# Fitting a minibinder to an archaeal DUF3786 domain

This site posed a mixed chemical problem: exposed backbone needed hydrogen-bond partners, greasy side chains needed cover, and charges lay close to both. The target was a DUF3786 domain-containing protein from a Candidatus Bathyarchaeota archaeon, and the binder had 82 residues.

Target: MSKLKSDVVRALEGLYKSYERVGGGRIAFYTGDVDAATIYYRPVYMGFLLGFERLHEFSTIIEYTDDIKYKASRAYCKISLSPGVKRRFEIECLDDDLRSLINYSLSEKLQEAKPEILLIDPTVGLAENNIVVLARKYTGMGLKFNKDICSIYKLVIDTAKVIRRWMQA

Starting binder: MNLEFIMLIELAEKYGADVHFLIEIDDDDLDFDDIDKLDSVTVSGFRKKNGKIKLTKKIIKVPKNFKEYPNEYVFKELDLLD

Backbone model:
């Protein structure tokens, strides 16, 4: 396991029950929380004309039954942090009630985690009746790294809980 | 839409970048520091030119000198700089 992945495992110590390498360059963290049972991690590498950046990606999958398919298929949201000194979140959802619930329930967690993107998307999964929740974030170094990793991991869990609550409403 | 394409579009809009890419390493034991030990990687690329957007996804071979000029090599392999 790479040094980076080992550092992530260490940063999340105490926040999972177990973990394993699951292929595709991913670690699966088993949370013990039925609402977000498995959180996946991988690094993603961005290249520009000048420079390279590393993003940390955390994701989970929410399964739903056919009886709520009409509602669950509308669980598309894109939440992004604007660049510059005014770093506020832009929340774009297909469903207005979901947008309101995210804003009400996750604003503090979003301000703490400051992801570059949080995506909720019912169309990107390989299986039918799945919603993917995914967040990507740059991190600091040292103690800031641990804080950043923990905050984005927790954000993905909390987002999954919000989506499940919305689906049941 | 492809997840990596969503990310490329978002970052282009946020930072005003006309060309950039994402590298995925799907090996469990290696990361970018070890990229020259990999045979190939999956790359997703974005270019905006004259108001037109090009999105490309390709598996590319990793040359032994990749870490010396990674950006230039990827731009060439995905035809992003014409």
């Amino acid at each position: 396991m790479s040094k980076l992945k080992s550092d992530v495992v260490r940063a999340l110590e105490g926040l999972y029950k177990s973990y394993e390498r699951v292929g595709g360059g991913r670690i699966a963290f088993y949370t013990g929380d039925v609402d977000a049972a498995t959180i996946y991690y991988r690094p993603v590498y961005m290249g520009f004309l000048l420079g390279f950046e590393r993003l940390h990606e955390f994701s989970t999958i929410i399964e739903y039954t056919d009886d709520i398919k009409y509602k669950a298929s509308r669980a598309y949201c894109k939440i992004s942090l604007s660049p510059g000194v005014k770093r506020r979140f832009e929340i774009e959802c297909l469903d207005d009630d979901l947008r309101s619930l995210i804003n009400y329930s996750l604003s503090e967690k979003l301000q703490e985690a400051k992801p570059e993107i949080l995506l909720i998307d019912p169309t990107v999964g390989l299986a039918e009746n799945n919603i993917v929740v995914l967040a990507r974030k740059y991190t600091g170094m040292g103690l800031k790294f641990n804080k950043d990793i923990c905050s984005i991991y927790k954000l993905v869990i909390d987002t999954a809980k919000v989506i499940r609550r919305w689906m049941q409403a | 839409m492809n997840l990596e394409f969503i990310m490329l579009i978002e970052l282009a809009e946020k930072y005003g970048a006309d060309v950039h890419f994402l590298i995925e390493i799907d090996d469990d034991d290696l990361d970018f520091d070890d990229i020259d030990k990999l045979d190939s990687v999956t790359v997703s690329g974005f270019r905006k030119k004259n108001g037109k957007i090009k999105l490309t996804k390709k598996i590319i071979k990793v040359p032994k000198n990749f870490k010396e000029y990674p950006n230039e090599y990827v731009f060439k392999e995905l035809d992003l700089l014409d």

Every structure and binding outcome here came from computer prediction, with nothing measured. Each step made several swaps in the parent sequence, the best design up to that point.

## Step 1: V19T/D26E/F32I

Binder V19 touched target L49, D26 lay against target G24 and G25, and F32 packed on target Y45 and F52. With the swaps introduced, predicted binding held steady, and the parent sequence stayed. T19 lost its contact, E26 kept the backbone pairing, and I32 kept the packing but lost a backbone hydrogen bond to Y45. An aromatic ring seemed dispensable at 32.

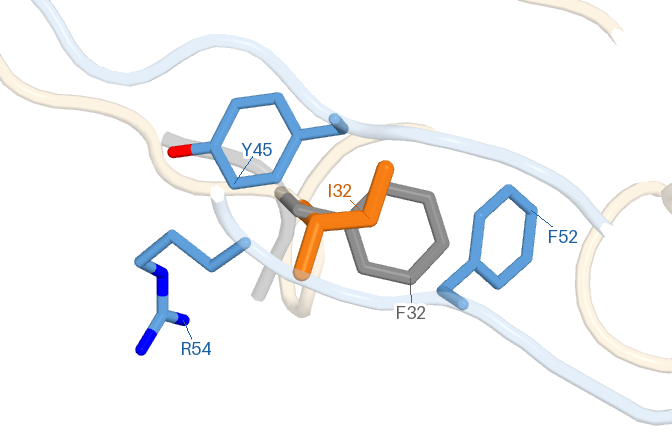
F32I beside target Y45 and F52, with the old side chain gray, the new one orange and target residues blue. Each close-up shows one of several predicted models, with close polar atoms joined by dashes; some don't hold up in repeat predictions, and the text doesn't count them.

## Step 2: D28N/D29L/N71W

Binder loop residue D28 contacted target K5, R21, G23 and G25, while D29 bonded to target M1 and salt-bridged R21. N71, in the second helix, hydrogen-bonded to the backbone of target F48 and G51. In this variant, predicted binding was far weaker, and it was dropped. No reliable pose emerged, so lost charge and added bulk both remained suspects.

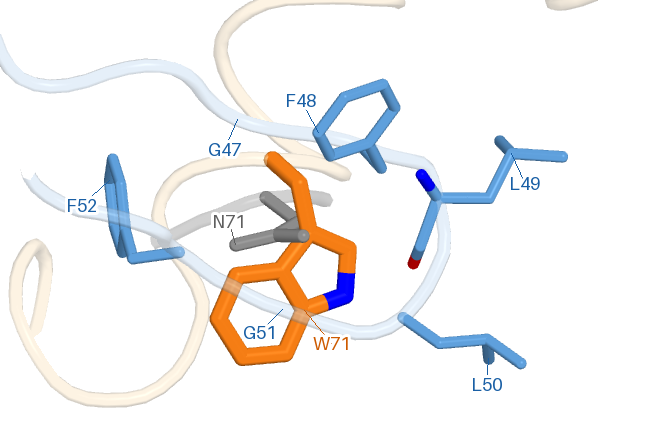
N71W near target F48, G51 and F52.

## Step 3: L3E/I6F/N71Y

In the binder's first helix, L3 packed on target L134 and I6 grazed target I117 and L119; N71 still held its backbone bonds. The trio was a predicted setback and was discarded. F6 gained packing, but E3 sat near the like-charged target E57, and Y71 traded hydrogen bonds for packing. Either cost might have outweighed the gain.

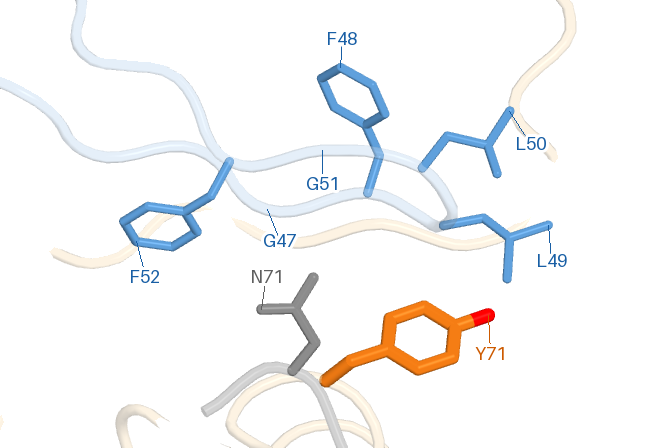
N71Y near target F48, L49 and G51.

## Step 4: D31Y/F32Y

Binder D31 rested on target S2, and F32 on target Y45 and F52. The pair was a large loss for predicted binding and was rejected. Neither tyrosine held a steady contact, and binder P70 and N71 came off F52. Since isoleucine had been tolerated at 32, the added hydroxyl or the bulk at 31 may have displaced the loop.

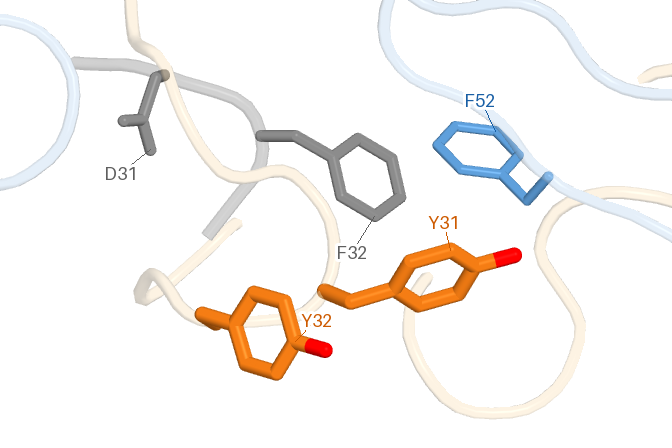
D31Y/F32Y near target F52, with the old binder laid onto the new pose.

## Step 5: K14N/L22I

Binder K14 salt-bridged target E116 and bonded to the backbone of target L81, while strand residue L22 packed on target V44 and M46. With these swaps, predicted binding improved, and the variant became the parent sequence. N14 hydrogen-bonded to target S80 and the E116 backbone, and I22 kept only V44. The first helix gained packing, perhaps by settling better, but neither swap could be credited alone.

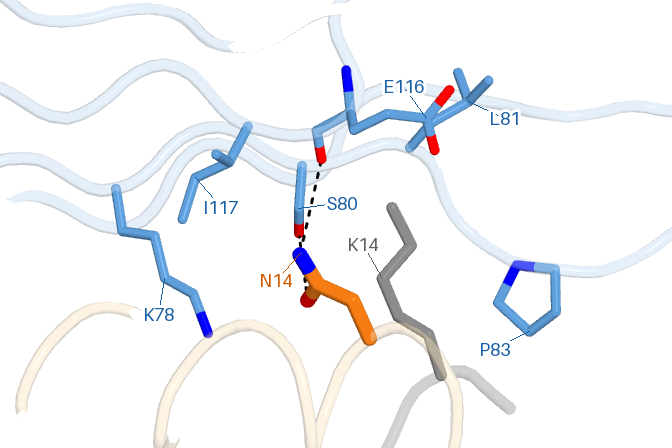
K14N near target S80, L81 and E116.

## Step 6: N14K/I22V/L30K

Binder N14 bonded to target S80 and E116, I22 touched target V44, and L30 skimmed target S2 and K5. Modelled binding was stronger in this variant, which was carried forward. K14 regained its salt bridge, V22 packed on both V44 and target M46, and K30 stayed peripheral. With lysine restored, the net gain over the start lay in L22V/L30K, plausibly because a compact, β-branched valine suited the strand.

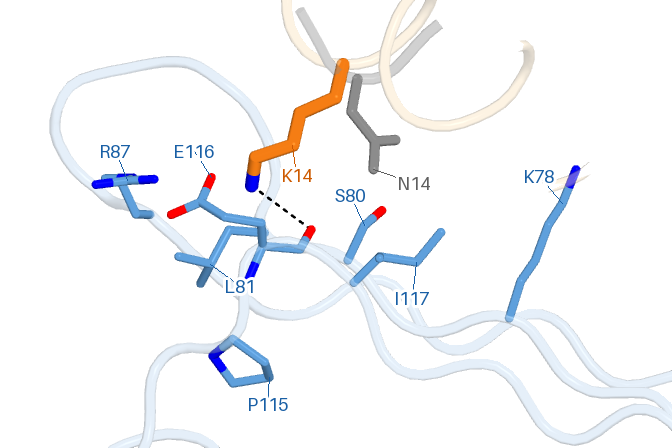
N14K near target L81 and E116.

## Step 7: E4R/I25N

Binder E4 salt-bridged target R42 and R136, and I25 packed on target Y45. This pair was a severe predicted setback and was not kept. The model found no trustworthy pose. An arginine facing arginines would be expected to repel, although stripping hydrophobic cover from Y45 could also have mattered.

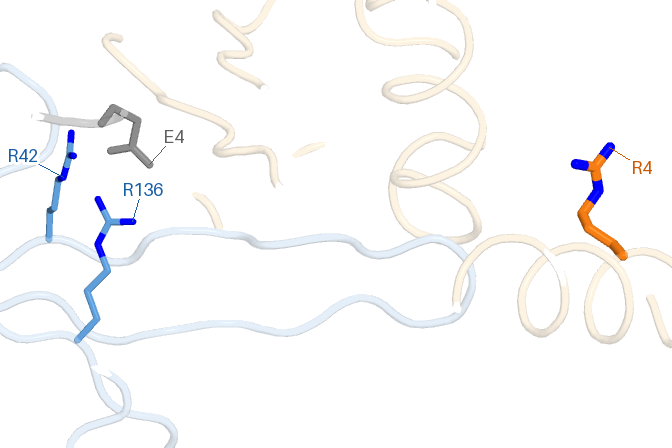
E4R near target R42 and R136, with the variant laid onto the earlier design's pose.

## Step 8: F21W/E24I

On the binder strand, F21 paired with the backbone of target G47 and packed on target F52, while E24 salt-bridged target R42. The swaps were a loss for predicted binding, so the parent sequence stood. W21 kept the same partners, but binder I23 and P70 left F52, possibly crowded out. I24 packed on R42 and target V44 but could not replace the charge pairing.

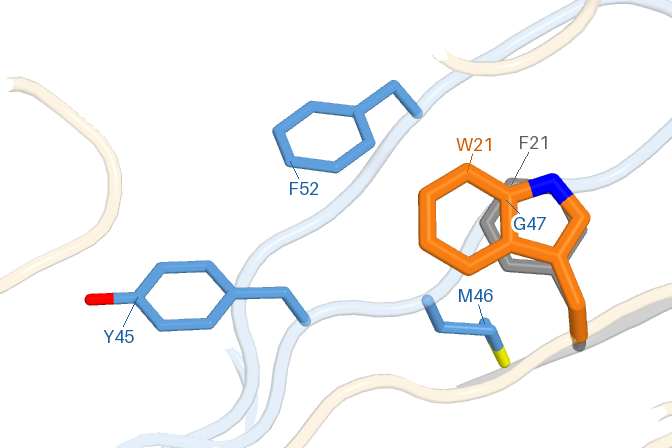
F21W near target G47 and F52.

## Step 9: E10Q/V19W

Binder E10 salt-bridged target K78 and packed on target I117; V19 only brushed target F48 and L49. When both were swapped, predicted binding fell sharply, and the variant was set aside. Q10 kept the packing without the salt bridge, and W19 reached L49 while contacts elsewhere slipped. Lost charge or excess bulk could have been responsible.

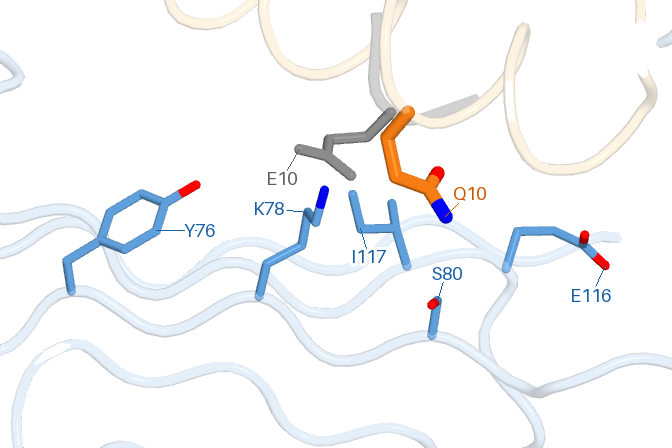
E10Q near target K78 and I117.

## Step 10: E4F/K30R

Binder E4 engaged target R42 and R136, whereas K30 hardly reached target S2 and K5. In this variant, computed binding was much weaker, and it was abandoned. F4 merely grazed the arginines, and R30 remained marginal. The lost salt bridges were the likelier cause, consistent with step 7.

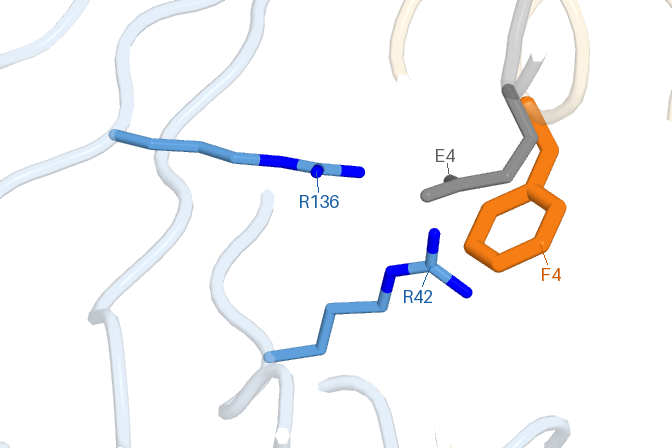
E4F near target R42 and R136.

## Step 11: H20F/D29M

Binder H20 packed on target M46 and F48, and D29 held target M1 and R21. The combination was a major predicted setback and went no further. There was no dependable pose to inspect. As in step 2, the acid at 29 had gone, though the phenylalanine could not be cleared.

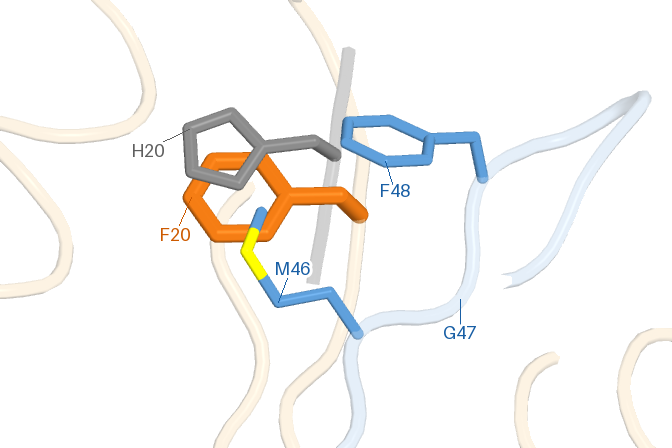
H20F near target M46 and F48.

## Step 12: H20A/K30L

Binder H20 lay on target M46 and F48, with K30 at the fringe near target K5. The pair was predicted to be binding-neutral, leaving the parent sequence unchanged. A20 retained only F48, and L30 made little contact. Apparently neither the histidine nor the lysine was essential.

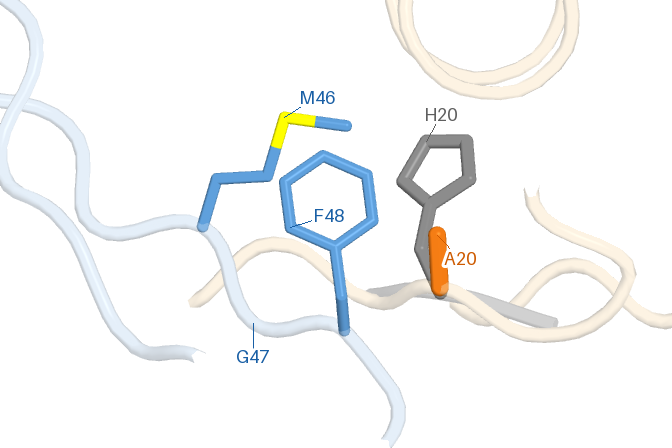
H20A near target M46 and F48.

## Step 13: D29W/D31F

Binder D29 bridged to target R21 and bonded to target M1, and D31 touched target S2. With the aromatics introduced, predicted binding declined steeply, and they were discarded. Both rings made only glancing contact, and binder M7, away in the first helix, lost packing. Every variant lacking D29 had fared badly, suggesting that it anchored the loop, though it was never swapped alone.

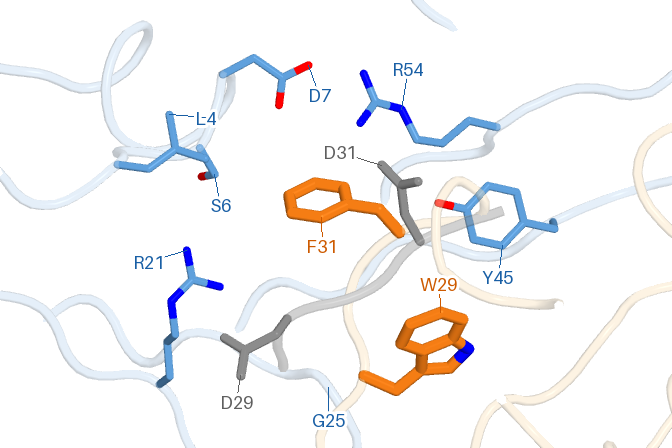
D29W/D31F near target S6, R21, G25 and Y45.

## Step 14: L11Q/H20M

Binder L11 packed on target M46 and I117, and H20 on target M46 and F48. Predicted binding was stronger in this variant, which became the parent sequence. Q11 preserved the packing and added a hydrogen bond to target R136. M20 kept its predecessor's partners, and binder Y15 gained M46. Glutamine probably suited this border between greasy and charged surface, although flexible methionine may have contributed.

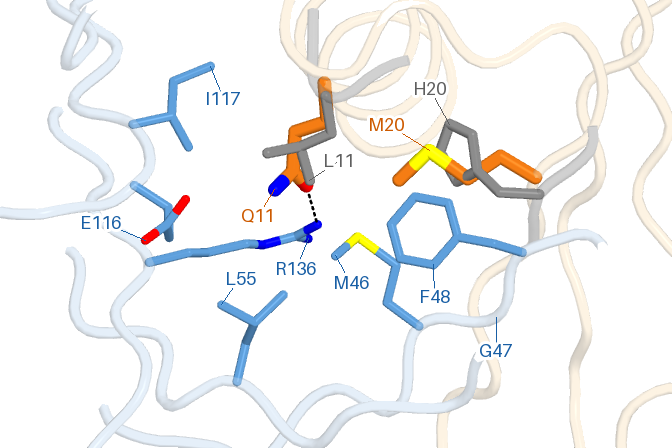
L11Q/H20M near target M46, F48, I117 and R136.

## Step 15: L3A/M20T/F21W

Binder L3 packed on target V124 and L134, M20 on target M46 and F48, and F21 on target G47 and F52. The set was a large predicted setback and was rejected. A3 and T20 scarcely reached the target, while W21 added target G51. Because alanine had been tolerated at 20, small size there seemed a weaker explanation than trimming L3 or enlarging F21.

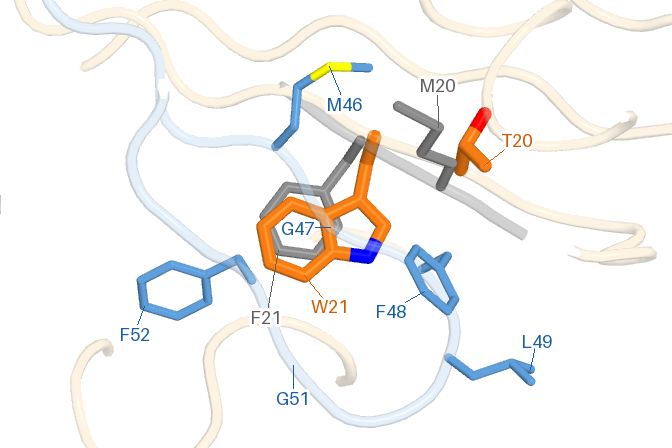
M20T/F21W near target M46, G47, F48 and F52.

## Step 16: M20N/V22L

Binder M20 and V22 both touched target M46, and also target F48 and V44 respectively. The swaps were a loss for predicted binding and were not retained. N20 kept its contacts, but L22 lost M46, and binder E10 lost its salt bridge to target K78. Leucine may have shifted the fit, or the polar amide may have suited this greasy patch poorly.

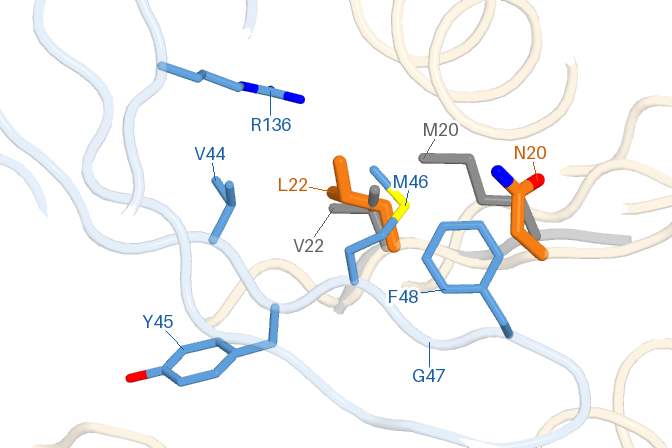
M20N/V22L near target V44, M46 and F48.

## What this target wants from a binder

The best design came from step 14. It carried L11Q/H20M/L22V/L30K and was predicted to bind far better than the start, with a confidently modelled interface.

Final binder: MNLEFIMLIEQAEKYGADVMFVIEIDDDDKDFDDIDKLDSVTVSGFRKKNGKIKLTKKIIKVPKNFKEYPNEYVFKELDLLD

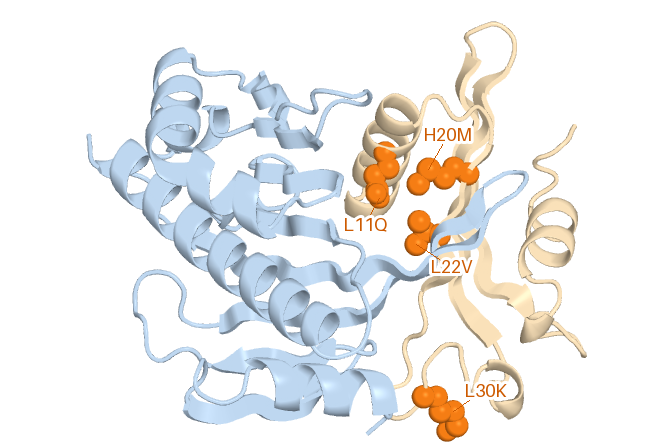
The final complex, with the target pale blue, the binder pale orange and side chains changed from the start as orange spheres.

The predictions favored a binder strand pairing with target Y45 and G47 through the backbone of I23 and F21. Around it they favored moderate hydrophobic side chains: methionine at 20 and valine at 22 over target M46, and phenylalanine or isoleucine at 32 against target Y45 and F52. On the first helix, L3 and M7 covered the patch around target L134, and glutamine at 11 combined packing with a hydrogen bond.

They also favored keeping binder acids opposite target bases: E4 with R42 and R136, E10 with K78, E24 with R42, and D29 with R21. Small, polar N71 suited the exposed target backbone, while binder position 30 contributed little contact.

The changes to avoid were removing those acids, making L3 charged or tiny, and putting larger aromatics at binder positions 19, 21, 29, 31 or 71. Since swaps always came in groups, these preferences remained inferences, firmest where a pattern recurred, as at E4 and D29.